User: What is the target, and where does the binder sit?

Expert: It is a bacterial protein with a MarR-type helix-turn-helix domain. The site is mostly helical, with many aliphatic and aromatic side chains and some charged ones. All structures and outcomes discussed here come from computation, not measurement.

User: Here is the target: MLQKPVLYLSYYFKQHRQEYYEHLQAVRDTGNWEAWVVFFLQGIIDVSGQATDTARRILVLREEHRHAITETLGRTVGNGHRVLDYLYENPIVSVKEVQRLIGTTYPAANNLVGRLQACGILEEITGQVRHRRFAYQSYIRLFHDDEAEGRT

And the starting design, a three-helix minibinder: SLEKLFFKKLDQLEDLFKEMIKDFSDSDKKEIEKNFSQLITSVKDFFKAVKKGPDGGDMFKAFKELTKIVTEFLDKLIEKLIESAIKKKN

Modelled complex:
Amino acid sequence: MLQKPVLYLSYYFKQHRQEYYEHLQAVRDTGNWEAWVVFFLQGIIDVSGQATDTARRILVLREEHRHAITETLGRTVGNGHRVLDYLYENPIVSVKEVQRLIGTTYPAANNLVGRLQACGILEEITGQVRHRRFAYQSYIRLFHDDEAEGRT
Amino acid sequence: SLEKLFFKKLDQLEDLFKEMIKDFSDSDKKEIEKNFSQLITSVKDFFKAVKKGPDGGDMFKAFKELTKIVTEFLDKLIEKLIESAIKKKN
């Protein structure tokens, strides 16, 4: 299971493998390595552009959610920031993980998770009453490719 | 021509590279810029070899090696860029 979403060139070409293999076949059929190298460079450019844009969107998201924590968590603001910082490396958590992270009781950690849900940071992704898991969905979505205009 | 397009895309990549590292420390920039320059040289050398035509029948092997080097460099650079954005302070 992926613990943090990242952008990689190898992952990019796996997501675009049909086009990748079509260019490889053209090399085999006609020996046109020049077109292949140009295609490969375009992939590098596209991934680099995506990473730059994702980094900027992360900055915006981080500022928005740090602000939300500051405005809504009162005395628990420090623990809210600790959880938020942890979520960038571990975007799916349980209440027990939060409890361990902030060094508190289970009811207090459960309350903090509830407050982070209320301000739009965490979202429960399980349908079960036991082993509840919560995801930083707005962060995870920054790495989804639903709008891949000009990337292939 | 494909050669002109190749160099145009190299220019685009160099511009993007400068933007990617603009907020890195001076020491990180110096190291990364050196590694990027060596990588660009390798890509140019491969393109020159391709233009001369396939000799020895191992052009796919040479390209796989180049792809690995480029992939490892860019994945590391991108990881550092994302980490920098996550840890940036106001």

What happens with lysine in place of the binder's Leu2 and tryptophan in place of its Phe60?

Expert: The calculation has no real preference, so the starting design remains the baseline. Lys2 keeps the target's Glu34 but loses Ala35, while the larger Trp60 adds the target's Leu24 to its contacts with Val27 and Trp33.

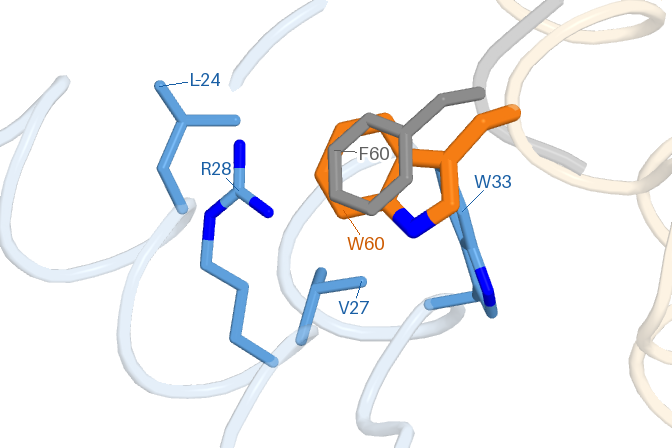
Tryptophan in place of Phe60 near Leu24, Val27 and Trp33, with the old side chain gray, the new one orange and target residues blue. Here and below, any dashes link polar atoms that lie close in one sampled model; the text goes by what most predictions agree on, which may be fewer bonds.

User: What about methionine in place of Lys9, with isoleucine in place of Phe46?

Expert: This variant is strongly disfavored by the calculation. Met9 touches the same target residues as lysine but cannot reproduce its hydrogen bond to Gln42. Phe46 lies against the target's Trp33 and Val37, whereas the smaller isoleucine only grazes Val37. Either loss could matter.

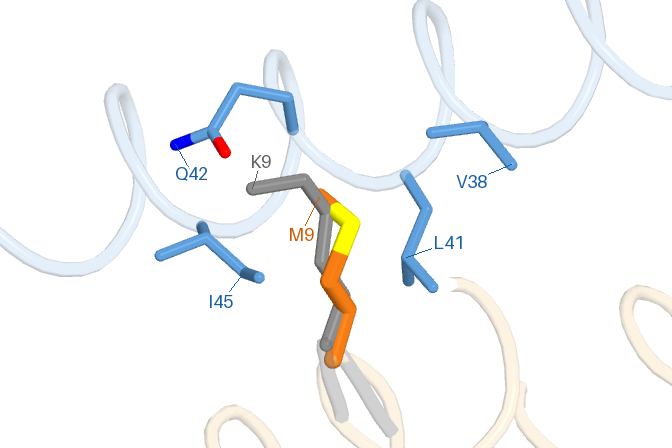
Methionine in place of Lys9, beside the target's Val38, Leu41, Gln42 and Ile45.

User: And arginine in place of Leu13, with serine in place of Ile78?

Expert: By the model, it is far less likely to bind, and no reliable placement emerges. The original side chains meet the target's Ile44 and Ala51, respectively. A charge and a small hydroxyl probably suit those nonpolar partners poorly, though their effects cannot be separated.

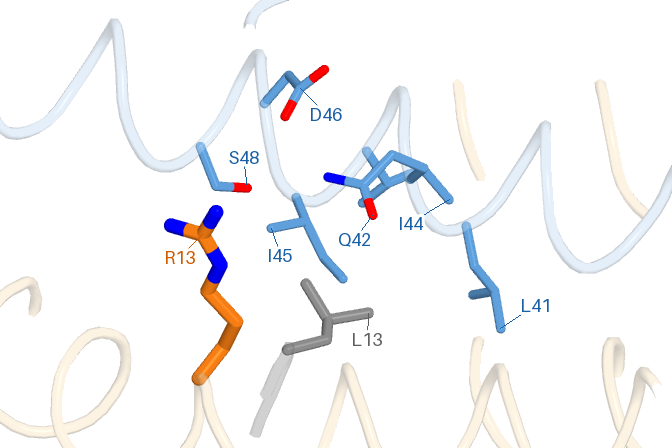
Arginine in place of Leu13, overlaid on the earlier pose near the target's Leu41, Ile44 and Ile45.

User: How does aspartate in place of Leu10 fare?

Expert: The calculation disfavors it heavily and cannot dock it convincingly. Leu10 rests on the target's Leu41, and burying a carboxylate there would likely be costly.

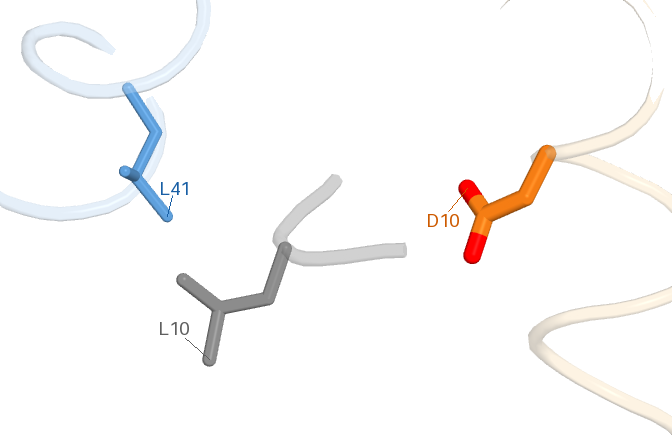
Aspartate in place of Leu10, overlaid on the earlier pose by the target's Leu41.

User: What does glycine in place of Met59 do?

Expert: The calculation favors it, and it becomes the baseline. Methionine leans on the target's Trp33, which glycine hardly reaches, while the binder's Leu74 gains the target's Leu9. Less bulk may let the helix settle differently, but the contacts offer no clear explanation.

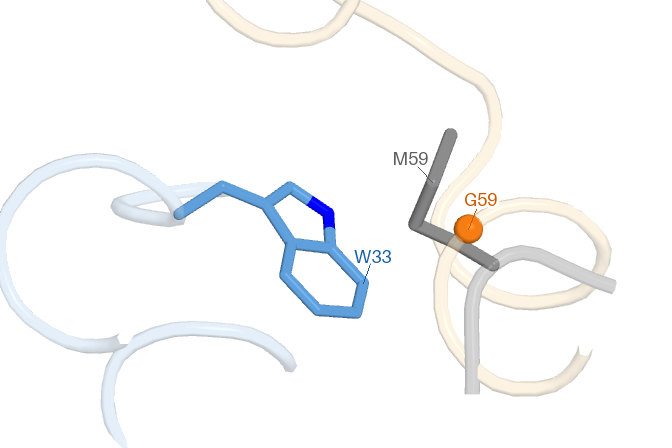
Glycine in place of Met59, beside the target's Trp33.

User: And valine in place of Ile86?

Expert: It is about as likely to bind, by the model, so the baseline stays. Valine, also branched and nonpolar, preserves the contact with the target's Tyr88. It adds Tyr139 and a backbone hydrogen bond to Arg62, without evident benefit.

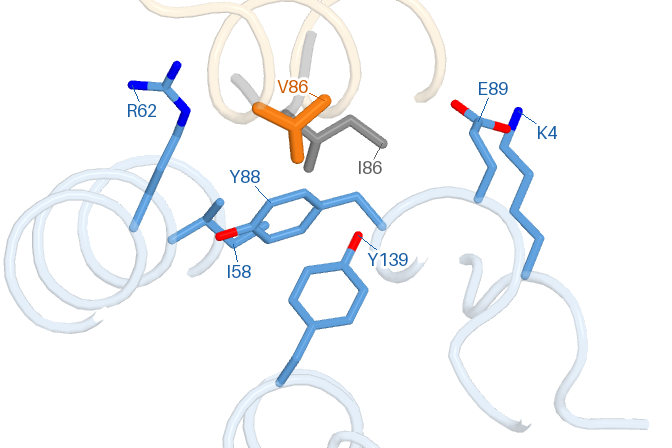
Valine in place of Ile86, near the target's Arg62, Tyr88 and Tyr139.

User: What about aspartate in place of Leu10 on this baseline?

Expert: Again the model finds it much less likely to bind, with no trustworthy pose. The result on both backgrounds suggests that the target's Leu41 needs a nonpolar partner here.

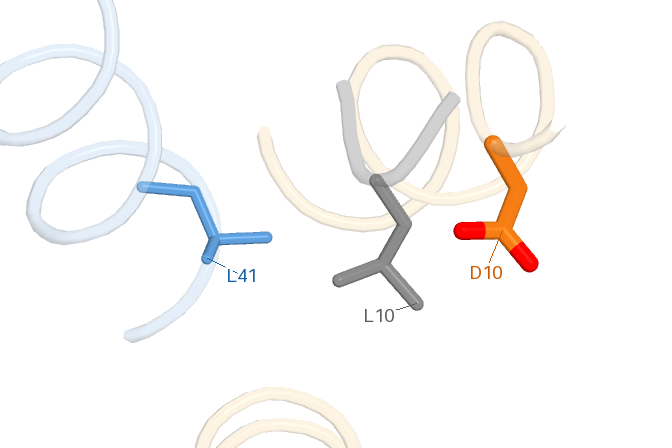
Aspartate in place of Leu10, superimposed on the baseline's pose at the target's Leu41.

User: How about methionine in place of Phe6?

Expert: That mutation is disfavored by the calculation. The ring spans the target's Val37 and Leu41, but methionine reaches only Val37, and the binder's Glu19 loses its salt bridge to the target's Arg56. Being hydrophobic seems insufficient without the ring's breadth.

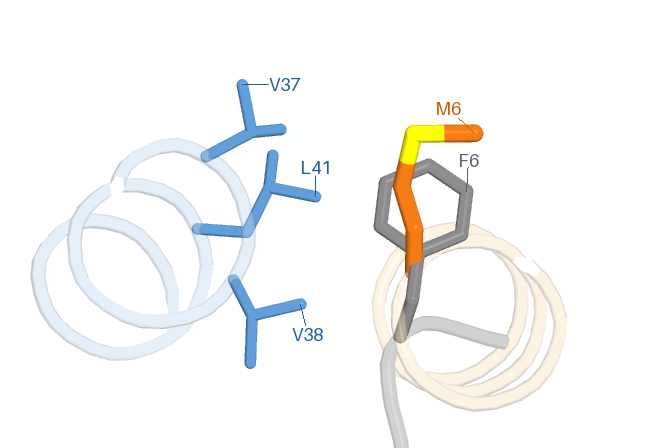
Methionine in place of Phe6, near the target's Val37, Val38 and Leu41.

User: And isoleucine in place of Leu2, with histidine in place of Leu16?

Expert: The pair is far less likely to bind, by the model. Ile2 retains leucine's contacts. His16 hydrogen-bonds to the target's Ser48 and Gly49 backbone but gives up Ile45, and the binder's Lys9 also loses packing there. Uncovering Ile45 is a plausible cause, although neither mutation appears alone.

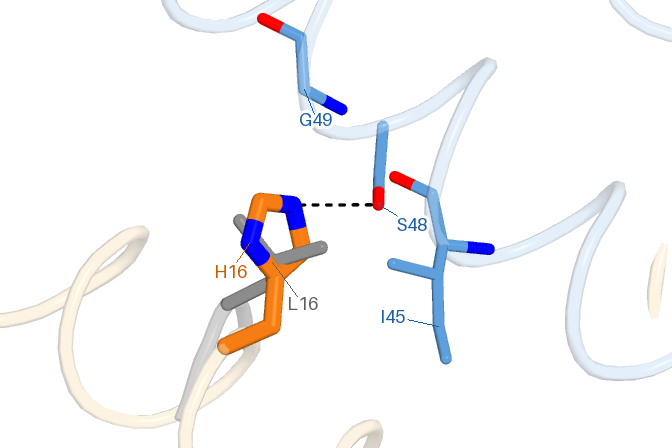
Histidine in place of Leu16, near the target's Ile45, Ser48 and Gly49.

User: What comes of glutamate in place of Ile86?

Expert: The calculation strongly disfavors it. Glutamate trades the target's Tyr88 for a salt bridge with Arg62. The binder shifts, gaining some contacts but losing others at the target's Val27, Trp33 and Arg56. Since valine is tolerated, nonpolar contact with Tyr88 appears more useful than this charge pair.

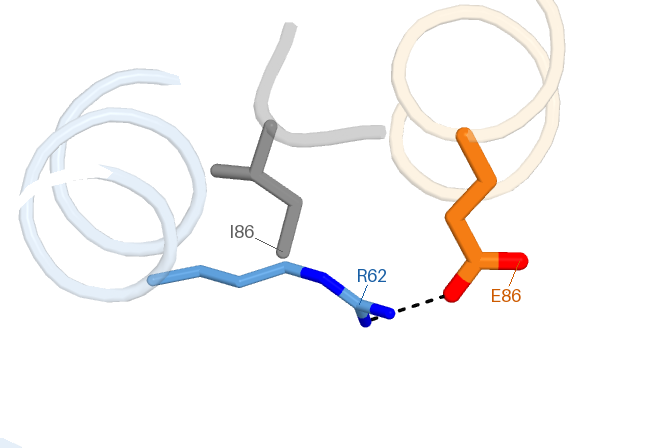
Glutamate in place of Ile86 by the target's Arg62, with the old binder overlaid on the new pose.

User: And glutamine in place of Phe63?

Expert: This variant is more likely to bind, by the model, and takes over as the baseline. Glutamine keeps the ring's contacts with the target's Trp33 and Trp36, and the binder's Phe46 now reaches Trp36 too. A slimmer side chain may leave more room around these tryptophans.

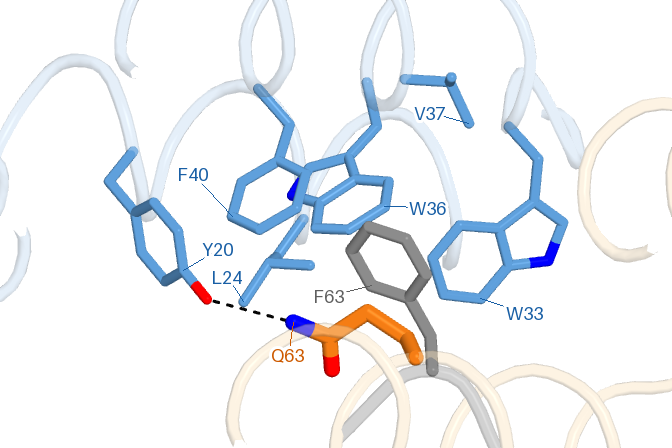
Glutamine in place of Phe63, among the target's Tyr20, Leu24, Trp33 and Trp36.

User: What about isoleucine in place of Phe60, with phenylalanine in place of Leu74?

Expert: The calculation rates it about level, and the baseline holds. Ile60 keeps the target's Trp33 but drops Val27 and Arg28. Phe74 keeps the target's Ile44 but drops Leu9, which the binder's Thr71 picks up. Both positions stay hydrophobic, which may be enough.

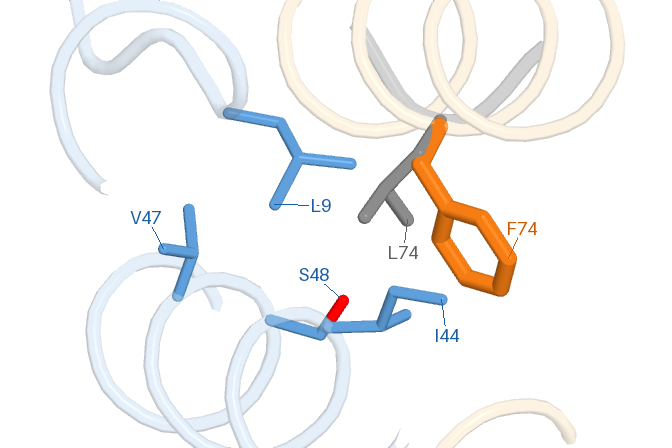
Phenylalanine in place of Leu74, near the target's Leu9, Ile44 and Val47.

User: And leucine in place of Gly59, with serine in place of Asp75?

Expert: By the model, this one is less likely to bind. Leu59 restores contact with the target's Trp33. Asp75 touches the target's Tyr8 and hydrogen-bonds to its Leu9 backbone, while the shorter serine holds neither. The lost bond, the renewed bulk or both may be responsible.

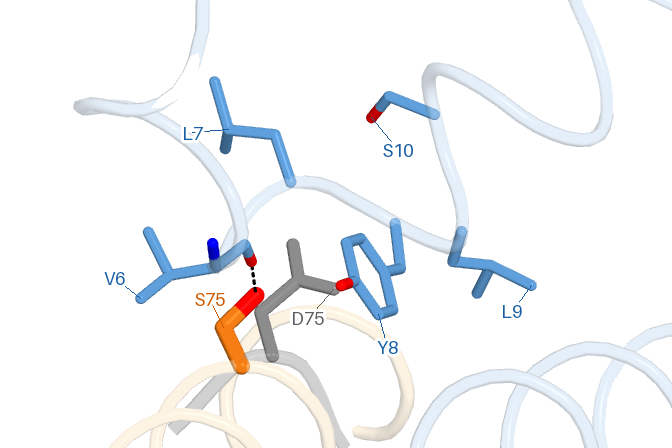
Serine in place of Asp75, near the target's Leu7, Tyr8 and Leu9.

User: How does arginine in place of Leu2 fare with phenylalanine in place of Leu13?

Expert: The combination is favored by the calculation and becomes the baseline. Arg2 still meets the target's Glu34 and Ala35, now bringing positive charge near the glutamate. Phe13 retains the target's Ile44 and leaves Ile45 to the binder's Gln12. Farther away, the binder's Ile78 and Ile82 gain the target's Tyr8 and Leu7, respectively. Neither mutation can be credited alone.

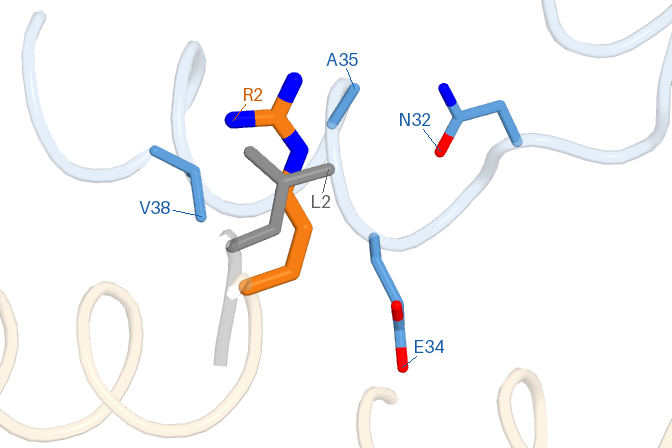
Arginine in place of Leu2, near the target's Glu34, Ala35 and Val38.

User: What about lysine in place of Thr67?

Expert: The calculation is indifferent, so the mutation is not kept. The longer lysine retains the target's Phe40 and extends to Tyr20, but the added contact brings no predicted advantage.

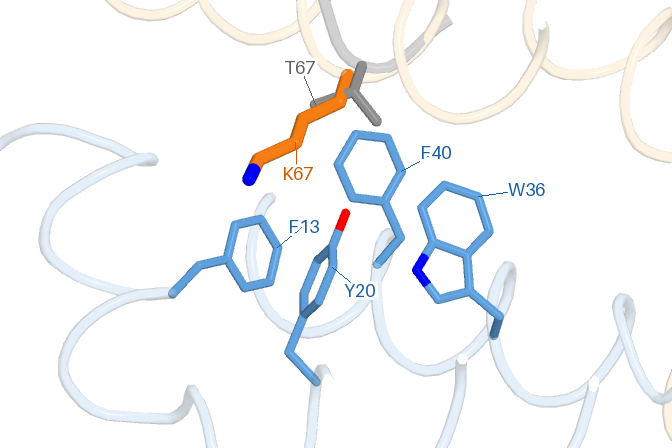
Lysine in place of Thr67, near the target's Tyr20, Trp36 and Phe40.

User: And asparagine in place of Gly56?

Expert: Binding is about equally likely, by the model, leaving the baseline unchanged. Neither residue makes lasting contact with the target, which probably explains the tolerance.

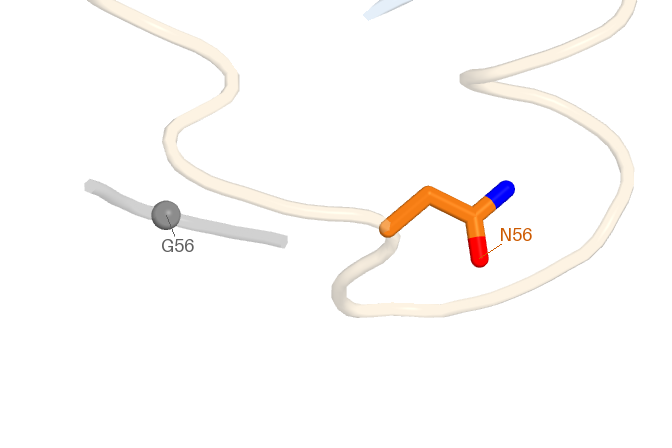
Asparagine in place of Gly56, with the old binder overlaid on the new pose and no target residue close enough to draw.

User: What does histidine in place of Phe46 do?

Expert: It is disfavored by the calculation. Phenylalanine nestles against the target's Trp33, Trp36 and Val37, while histidine holds none of them steadily. Its smaller, more polar ring presumably fills this hydrophobic patch poorly.

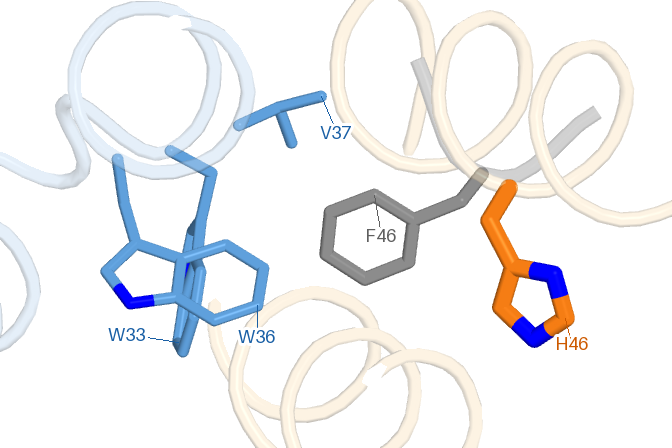
Histidine in place of Phe46, near the target's Trp33, Trp36 and Val37.

User: Which design is best overall?

Expert: The one carrying Arg2, Phe13, Gly59 and Gln63: SREKLFFKKLDQFEDLFKEMIKDFSDSDKKEIEKNFSQLITSVKDFFKAVKKGPDGGDGFKAQKELTKIVTEFLDKLIEKLIESAIKKKN

By the model, it is far more likely to bind than the starting design, and its interface is confidently predicted. In this complex, its Gln63 also hydrogen-bonds to the target's Tyr20.

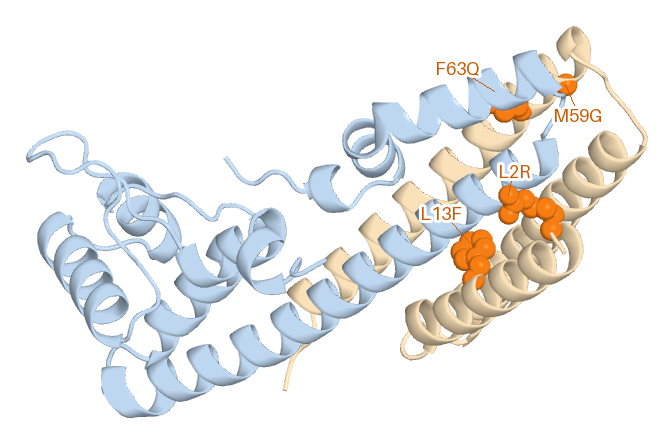
The final complex, with the target pale blue, the binder pale orange and side chains that differ from the start as orange spheres.

User: So what does this target want from a binder?

Expert: The predictions favor hydrophobic cover for the target's helix from Trp33 to Ile45. Single mutations support the binder's Phe6 against Val37 and Leu41, its Leu10 against Leu41, and its Phe46 against Trp33, Trp36 and Val37. They also favor glycine at binder position 59, glutamine at 63, and a branched nonpolar residue at 86 facing the target's Tyr88.

Paired mutations give weaker support for hydrophobic residues at binder positions 13, 16 and 78, for Arg2 together with Phe13, and for keeping the hydrogen bonds of Lys9 and Asp75. Positions 56, 60, 67 and 74 tolerate the changes tried.

The predictions argue against acidic side chains at 10 or 86, against giving up phenylalanine at 6 or 46, and against trading nonpolar packing for a new salt bridge or hydrogen bond.